User: The target is a zinc-binding protein from Methanosarcina, possibly one domain of it, and the binder is a nanobody. I number each chain straight through from its first residue.

Target sequence: MPESKSSSSDGTVLIFPCAGATNLGQLSTRLGIEMENRGLGTFKCTSGIGSQRSDFLIAAARCDKIIAIDGCDFNCSMKMLRRAGFEADRHIILTRELGMKLNRELNVPDTLLSESIEKLADKL

Starting nanobody: QVQLVETGGGLVQPGGSLRLSCTASGFTIKTHVLTWYRQAPGKQRELVAVISKDSKKINYTDSVRGRFTISRDNTKNMVYLQMNSLKPEDTAVYYCNVGELDSWGQGTQVTVSS

Predicted starting complex, target first:
């Protein structure tokens, strides 16, 4: 009796990456996708919060936990959430957590994604 | 028989105030996200305010932020919208809802005119 598809997308955990135009901004998106693939939450379009889409705002109000992933200290994801009246239960800043600097390498290597997931496991 | 009934609308001058009420029946609001929407003539229905079940997460559309306040009373099974500093552009039919339910009540008309 596989109800498997509905349960894998039933995250009470929503994940909002910044999706910025840097190596770690792109990594934030890749992490959100990988977390969803692993059943750790539902990847959400952060710009839907910033643009005040009703379905995204209602989902954020309903969920049990919000994870914001920012590539750097500018905190675009967290700022969009806060403007909409939400705090994140977990706020991950990739420059700080990974000890990495920003650059324009937009194609995130699979090895960086894998290493990042392992290092961040306790924060998720 | 889930029903949501909006009341409290009326005609008011610019700068005035109104308090809208929404009475829920057939279910308890305690476990639900509650919303107010509005629809002006010829426009699509738009979200005005959202309140989480514990009232700790509240969102307002930009045009009403600072002027409108959503609140809930779980013991009376009611949700409210306090509207202050009303403007003509606030003229609309206002609806309460449970999250983003497809079924709507009749709403309550708010008209802001001199």
């Amino acid at each position: 009796m596989p109800e498997s598809k509905s349960s894998s997308s039933d995250g009470t955990v929503l994940i909002f990456p910044c999706a910025g135009a840097t190596n770690l901004g792109q990594l934030s998106t890749r992490l959100g996708i990988e977390m969803e693939n692993r059943g750790l939450g539902t990847f959400k379009c952060t710009s839907g919060i910033g643009s005040q889409r009703s379905d995204f705002l209602i989902a954020a109000a309903r969920c049990d936990k919000i994870i914001a992933i920012d590539g750097c200290d500018f905190n675009c994801s967290m700022k969009m959430l806060r403007r909409a009246g939400f705090e994140a239960d977990r706020h991950i800043i990739l420059t700080r957590e990974l000890g990495m600097k920003l650059n324009r390498e937009l194609n995130v290597p699979d090895t960086l994604l894998s290493e990042s997931i392992e290092k961040l496991a306790d924060k998720l | 028989q889930v029903q949501l009934v909006e009341t409290g609308g009326g005609l008011v001058q610019p700068g005035g105030s109104l308090r809208l009420s929404c009475t829920a029946s057939g279910f308890t609001i305690k476990t639900h996200v509650l919303t107010w929407y509005r629809q002006a003539p010829g426009k699509q229905r738009e979200l005005v305010a959202v309140i989480s079940k514990d009232s700790k997460k509240i969102n307002y559309t930009d045009s009403v932020r600072g002027r409108f306040t959503i609140s809930r009373d779980n013991t009376k099974n009611m949700v409210y919208l306090q509207m202050n500093s009303l403007k003509p552009e606030d003229t609309a039919v206002y609806y309460c809802n449970v999250g983003e339910l497809d079924s709507w009540g009749q709403g309550t008309q708010v008209t802001v005119s001199s």

How does this starting design sit, before I change anything?

Expert: It lies across two helical stretches of the target, around S54 to I58 and A60 to R62, and reaches the loop near G85 and F86. In CDR1, V33 packs on the target's A61 and R62, and T35 on its I58. In CDR2, S52 packs on A61, N59 packs on L57 and F86 and its side chain bonds to the backbone of A84, and K57 packs on A61 and F86 while its side chain bonds to the backbone of A60 and C63. In CDR3, E100 hydrogen-bonds to S54 and packs on D55 and I58. Framework residues help too: L47 packs on S54 and L57, the backbones of Y60 and D62 bond to Q52, and D62 forms a salt bridge with R83. Both chains have an I58, so I'll say whose I mean. The structures and the binding changes alike are computed, reflecting how a structure prediction model scores each variant's interface; none is measured.

User: Start with CDR2. The binder's I58 lies near the target's A84 and G85 without much contact. Is this binder improved by I58D?

Expert: It appears not; predicted binding worsens sharply, so the starting design remains the baseline. The model finds no reliable placement for the mutant. A likely reason is that aspartate puts a charge where a greasy side chain was.

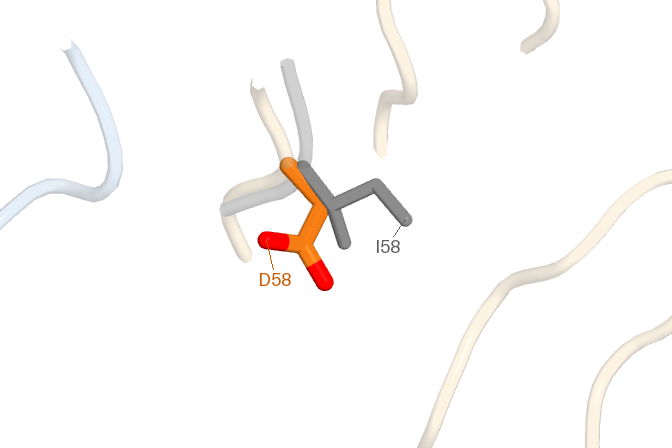
I58D in close-up, with the old side chain gray and the new one orange; target residues would be blue, but none is close enough to be drawn. These views use one predicted model apiece and draw its polar contacts as dashes; the discussion ignores those that don't recur across predictions.

User: N59, also in CDR2, packs on the target's L57 and F86, and its side chain bonds to the backbone of A84. Before I put N59I on the order sheet, tell me: does it hurt binding to the target?

Expert: Yes, predicted binding suffers, and the baseline stays. I59 still packs on L57 and F86, but the bond to A84 is gone, probably because isoleucine has no polar group to make it. Elsewhere, E100 leaves D55 and the target's I58 for a salt bridge with R62, which doesn't make up the difference.

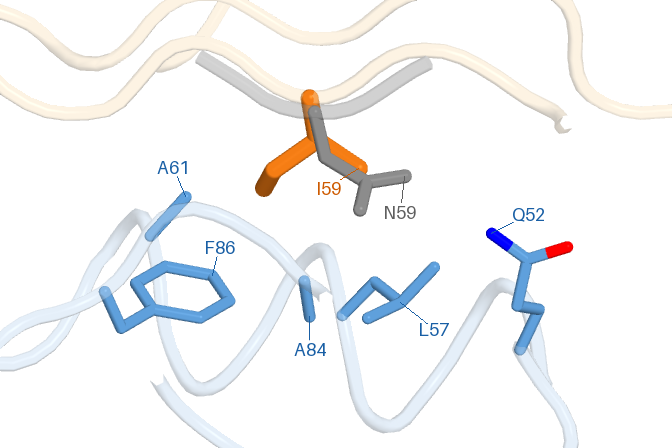
N59I in close-up, with the target's Q52, L57, A61, A84 and F86.

User: In CDR1, V33 packs on the target's A61 and R62. Would ordering V33L give me a better binder than I have now?

Expert: No, a worse binder by a wide margin, according to the prediction. The baseline is unchanged. The complex loses its well-defined pose, so there are no new contacts to trust. Leucine is just as greasy as valine, which makes its extra size the likelier problem.

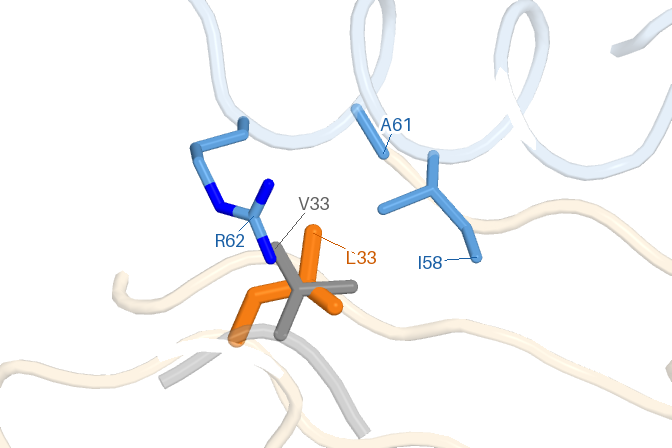
V33L in close-up, with the target's I58, A61 and R62.

User: Now a pair, I58Q+G99S. The binder's I58 lies near A84 and G85, and G99 in CDR3 sits lightly against the target's I58 and R62. Does the pair disrupt the binder's association with the target?

Expert: Yes, association is strongly disrupted in the prediction, and the baseline holds. Neither new side chain has a dependable position. Glutamine, like aspartate, swaps a greasy group for a polar one, which may contribute, but the pair can't say how much is due to G99S.

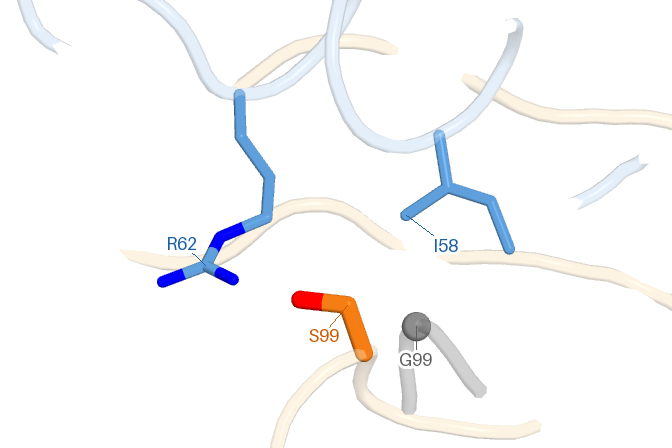
The G99S mutation in close-up, with the target's I58 and R62.

User: S52 in CDR2 packs on the target's A61. Is this binder improved by S52A, which only removes a hydroxyl?

Expert: It appears not; predicted binding worsens greatly. The starting design is still the baseline. The model can't place this mutant with confidence either. The contacts don't explain why so small a mutation costs so much, since S52 shows no hydrogen bond to the target.

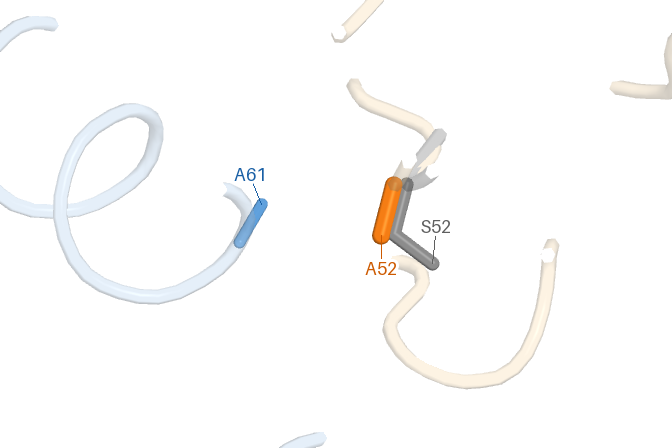
S52A in close-up, with the target's A61.

User: Back to V33, against A61 and R62. Before I put V33R on the order sheet, tell me: does it hurt binding to the target?

Expert: Yes, predicted binding suffers badly, and V33 stays in the baseline. No trustworthy pose emerges. Arginine is much larger than valine, so size could again be the trouble, and here it also brings a positive charge close to the target's own R62.

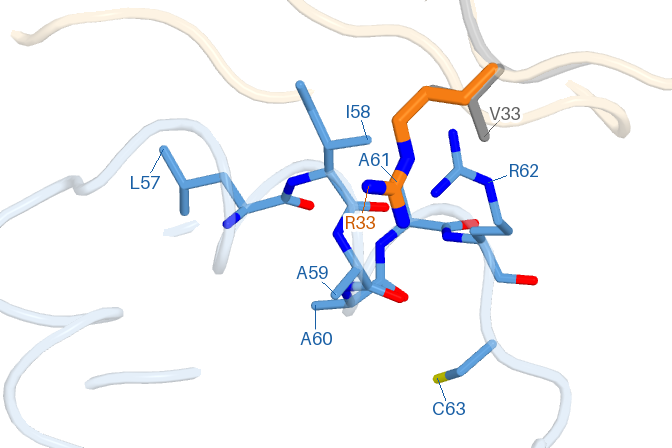
V33R laid onto the earlier design's pose, with target residues including I58, A61, R62 and C63.

User: S52 again, packed on A61. Would ordering S52N give me a better binder than I have now?

Expert: No, a worse binder, though the predicted loss is smaller than with S52A. The baseline keeps S52. N52 still packs on A61 and adds a side-chain bond to that residue's backbone. Meanwhile Y60 loses its bond to Q52, and E100 swaps D55 and the target's I58 for a salt bridge with R62. The larger asparagine may be unsettling its neighbours, so a local gain isn't a gain overall.

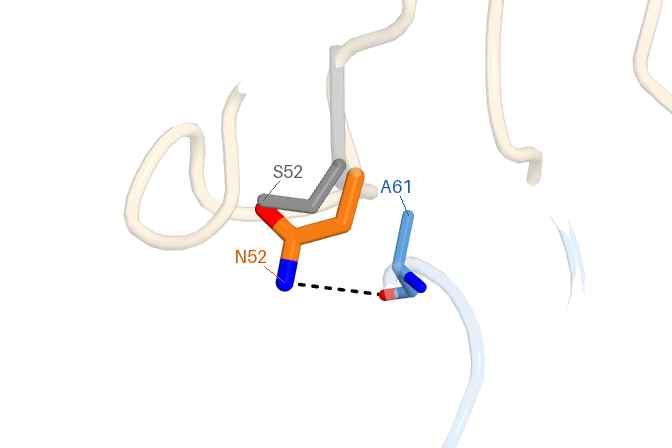
S52N in close-up, with the target's A61.

User: What about S52Y+G99A? S52 packs on A61, and G99 lightly meets the target's I58 and R62. Does it disrupt the binder's association with the target?

Expert: Yes, association is heavily disrupted in the prediction, leaving the baseline as it was. The interface has no firm arrangement to read contacts from. Tyrosine is far bulkier than serine, a plausible cause, but G99A changes at the same time and the blame can't be divided.

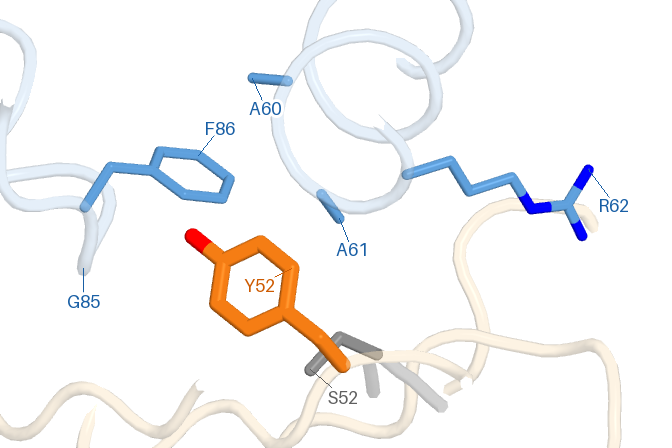
The S52Y mutation in close-up, with the target's A60, A61, R62, G85 and F86.

User: T35 in CDR1 packs on the target's I58, with G99 close by. Is this binder improved by T35M+G99V?

Expert: It appears not; predicted binding drops steeply, and the baseline doesn't move. The model is unsure where this mutant sits. Both new side chains are larger than the ones they replace, so crowding around the target's I58 is a reasonable guess, with no way to tell which one matters more.

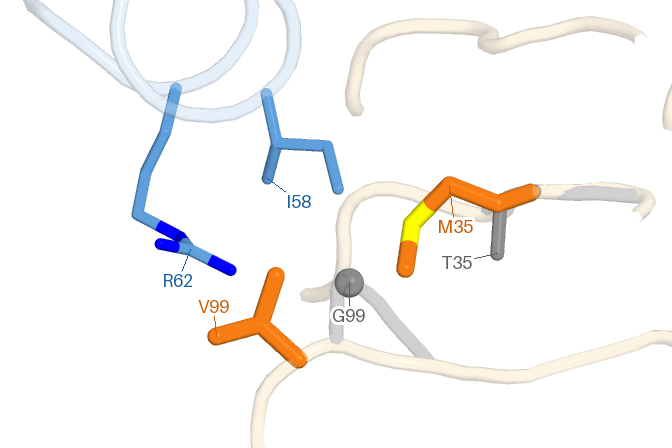
T35M+G99V laid onto the earlier design's pose, with the target's I58 and R62.

User: Next, S52L+E100F. S52 packs on A61, while E100 in CDR3 bonds to S54 and packs on D55 and the target's I58. Before I put it on the order sheet, tell me: does it hurt binding to the target?

Expert: Yes, predicted binding suffers severely, so both original residues stay in the baseline. Confidence in the pose is lost. Phenylalanine can't keep the acid's charge or its bond to S54, which may be part of the cause, but S52L is a second suspect.

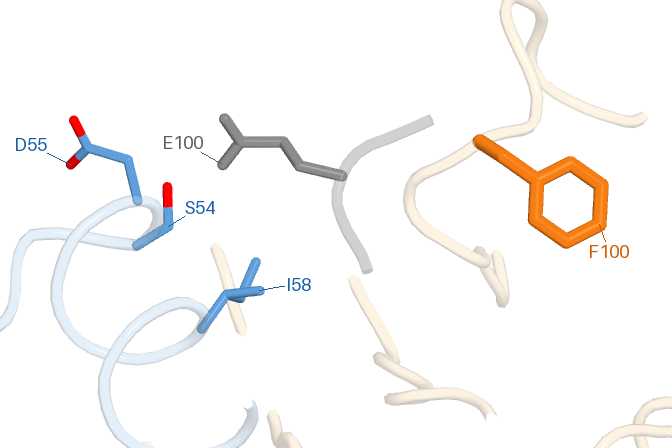
The E100F mutation laid onto the earlier design's pose, with the target's S54, D55 and I58.

User: L34 in CDR1 has no lasting contact with the target. Would ordering L34M give me a better binder than I have now?

Expert: Yes, a better binder, as predicted, and the mutant with M34 becomes the new baseline. M34 doesn't touch the target either. The differences are in CDR3, where L101 now packs on the target's P2 and E100 no longer packs on D55. Any effect of M34 must be indirect, and the contacts don't show how it arises.

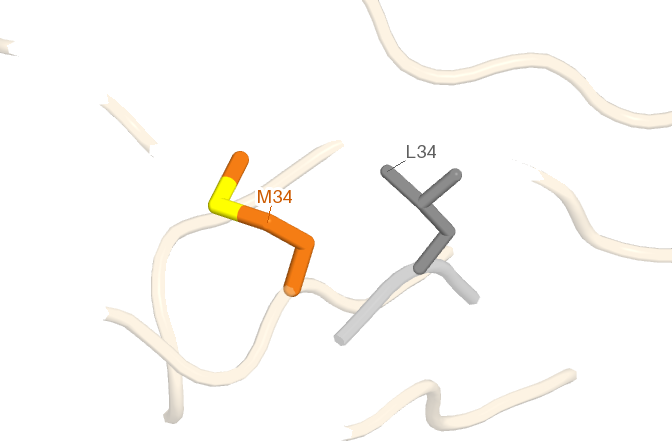
L34M in close-up; no target residue is close enough to be drawn.

User: In that new baseline, E100 only grazes D55 and the target's I58. Does E100P disrupt the binder's association with the target?

Expert: Yes, association is strongly disrupted in the prediction, and the baseline with M34 stands. The model has no settled pose for P100. Losing the acid's negative charge is one likely reason.

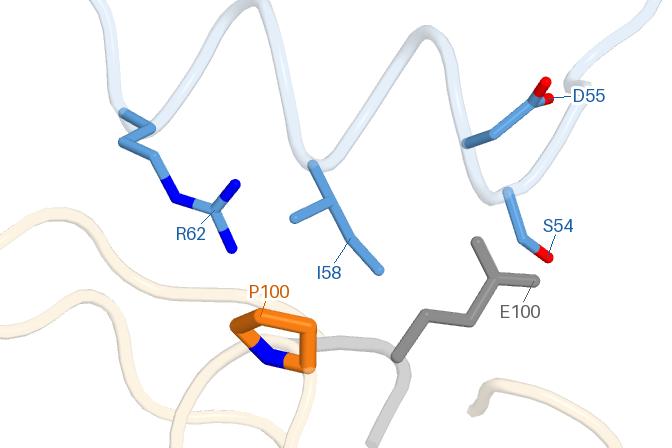
E100P in close-up, with the target's S54, D55, I58 and R62.

User: Is this binder improved by I58P+E100D? The binder's I58 lies near A84 and G85, and E100 lightly touches D55 and the target's I58.

Expert: It appears not; predicted binding worsens markedly. The M34 baseline carries on, and the mutant has no believable placement. Proline restricts the backbone, which could upset CDR2, but this pair alone doesn't separate that from the shortened acid.

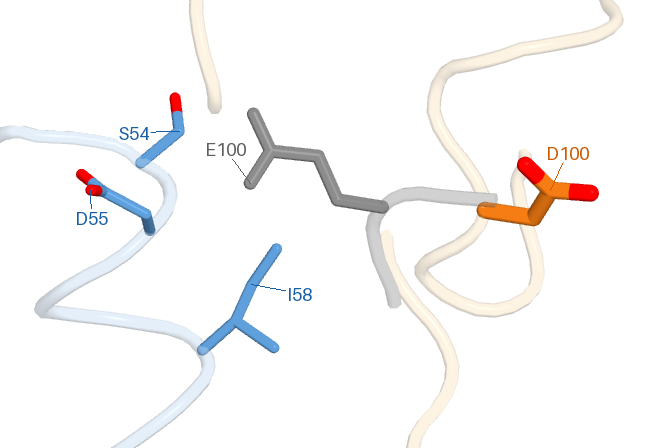
The E100D mutation, part of this pair, in close-up with the target's S54, D55 and I58.

User: Then I58L+G99F, with the binder's I58 near A84 and G85, and G99 beside the target's I58 and R62. Before I put it on the order sheet, tell me: does it hurt binding to the target?

Expert: Yes, predicted binding suffers greatly, and nothing carries over to the baseline. Again the pose is too uncertain to read. Leucine is a mild replacement for isoleucine, whereas phenylalanine is a very large one for glycine, so G99F looks the likelier culprit, though it isn't isolated.

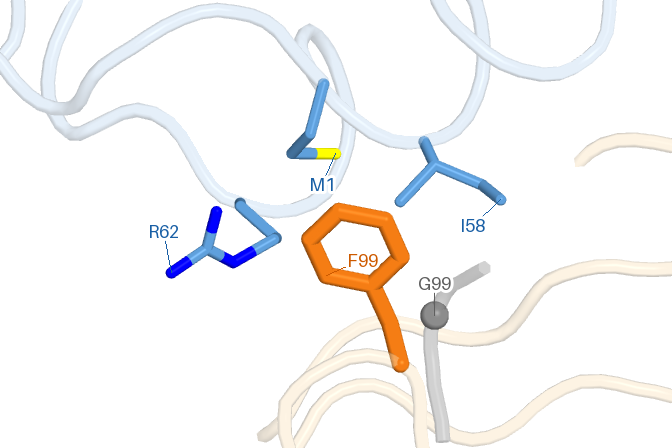
The G99F mutation in close-up, with the target's M1, I58 and R62.

User: K57 in CDR2 packs on A61 and F86, and its side chain bonds to the backbone of A60, A61 and C63. E100 still grazes D55 and the target's I58. Would ordering K57V+E100I give me a better binder than I have now?

Expert: No, a much worse binder by prediction, and K57 and E100 both stay in the baseline. The mutant has no secure pose. The pair removes two charged side chains, and valine can't make lysine's hydrogen bonds. Either loss could matter.

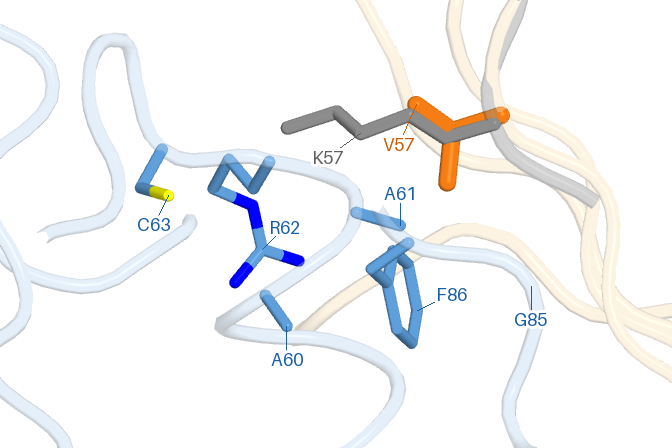
The K57V mutation laid onto the earlier design's pose, with the target's A60, A61, R62, C63, G85 and F86.

User: Take E100 by itself, then, lightly touching D55 and the target's I58. Does E100D disrupt the binder's association with the target?

Expert: No, association is promoted in the prediction, and D100 joins M34 in the new baseline. D100 packs on the target's I58 more firmly than E100 did. Aspartate keeps the negative charge on a shorter side chain, which may suit this spot better. It also makes I58P the probable cause of failure in the earlier pair, since E100D helps on that same baseline.

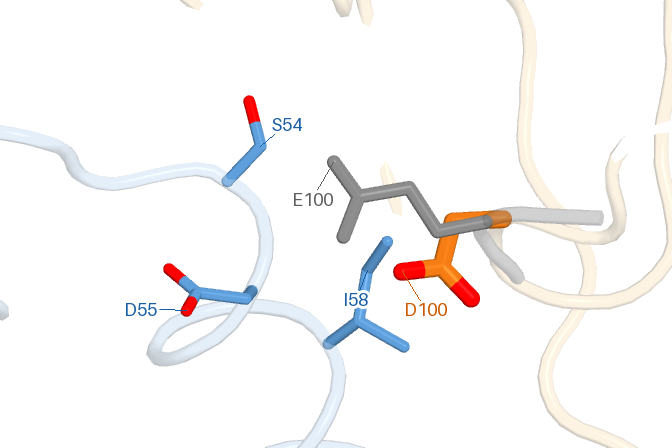
E100D in close-up, with the target's S54, D55 and I58.

User: From there, is this binder improved by S52T+D100N? S52 packs on A61, and D100 on the target's I58.

Expert: It appears not; predicted binding falls a long way, so S52 and D100 remain in the baseline. No definite pose survives. Asparagine is close to aspartate in size but has no charge, which hints that the charge matters. Threonine is also bulkier than serine, so the cause stays shared.

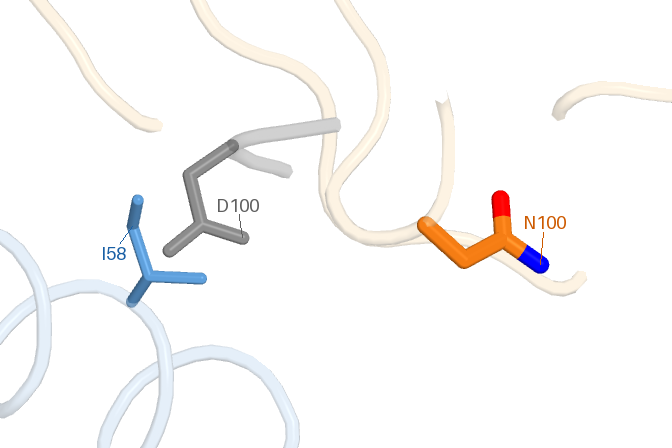
The D100N mutation laid onto the earlier design's pose, with the target's I58.

User: Two more CDR2 positions together: V50 packs on the target's I58, and K57 packs on A61 and F86 while its side chain bonds to the backbone of A60, A61 and C63. Before I put V50L+K57R on the order sheet, tell me: does it hurt binding to the target?

Expert: No, it actually helps, according to the prediction, and both mutations enter the new baseline. L50 packs on L57 as well as the target's I58. R57 keeps its bonds to the backbone of A60 and C63, adds packing on I66, and forms a salt bridge with D89. Larger greasy contact and a well-matched charge both look favorable, but the pair doesn't show how much each contributes.

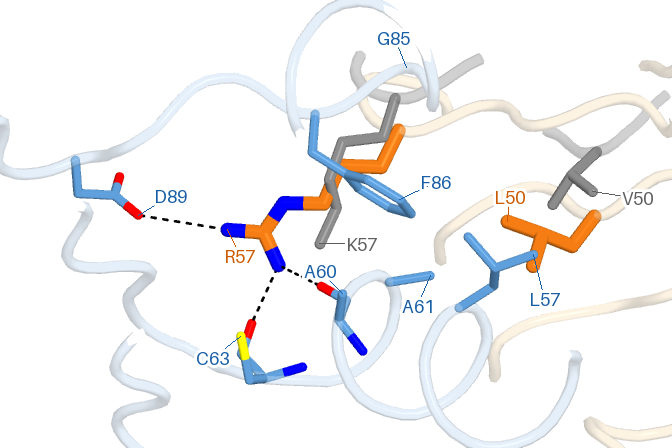
V50L+K57R in close-up, with target residues including L57, A60, C63, F86 and D89.

User: R57 now packs on A61, I66 and F86, bonds to the backbone of A60 and C63, and pairs with D89. Would ordering R57E give me a better binder than I have now?

Expert: No, a far worse binder in the prediction, and R57 stays. The model can't settle the complex. Glutamate reverses the charge, so it would be expected to repel D89 where arginine attracts it.

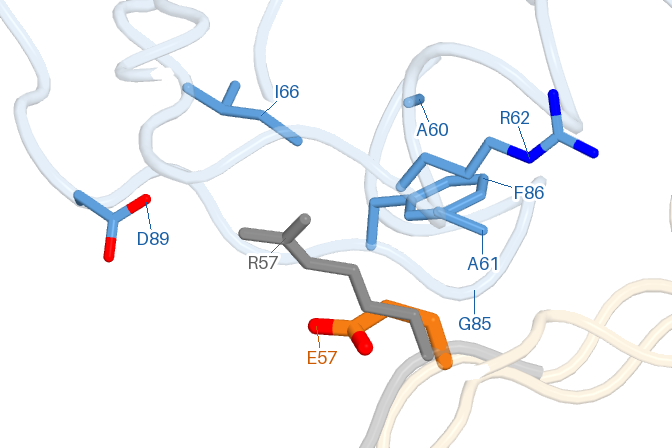
R57E in close-up, with the target's A60, A61, R62, I66, G85, F86 and D89.

User: Which design is the best overall, and how does it compare with the start?

Expert: It is the baseline carrying L34M+V50L+K57R+E100D, and its predicted binding is far better than the starting design's, with a confident modelled interface.

Final nanobody: QVQLVETGGGLVQPGGSLRLSCTASGFTIKTHVMTWYRQAPGKQRELVALISKDSKRINYTDSVRGRFTISRDNTKNMVYLQMNSLKPEDTAVYYCNVGDLDSWGQGTQVTVSS

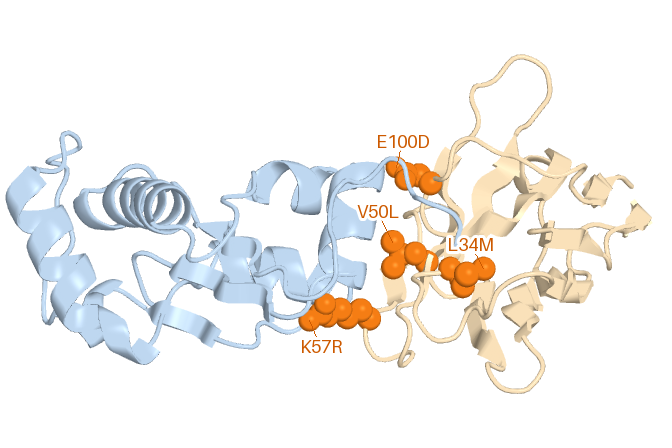
The whole final complex, with the target pale blue, the binder pale orange, and the side chains that differ from the start as orange spheres.

User: So what does this target want from a binder?

Expert: The predictions favor a compact, closely fitted surface over the helices, with charges at its edges. At position 33 they favor valine, packed on A61 and R62; both larger replacements fail. T35 packs on the target's I58, and its only replacement, methionine, fails alongside G99V.

In CDR2, keep serine at 52. Alanine and asparagine each lose ground alone, and the larger residues fail in pairs. Position 50 suits a greasy side chain, with leucine reaching both L57 and the target's I58. Position 57 wants a long, positively charged one: arginine bonds to the backbone of A60 and C63 and pairs with D89, while glutamate fails outright. N59 needs its polar side chain for the backbone of A84. Leave the binder's I58 alone, avoiding aspartate above all; leucine there is unresolved because it came with G99F.

In CDR3, position 100 favors a short acid. D100 packs on the target's I58 and bonds to S4 in the final model, and proline fails alone. Every replacement of G99 fails, but always with a partner, so keeping glycine is the cautious choice rather than a proven need. L101 adds packing on E3 and S4.

M34 helps without touching the target, so residues behind the interface deserve attention too. And a new bond is no guarantee: S52N and N59I both gain polar contacts and are still predicted to bind worse.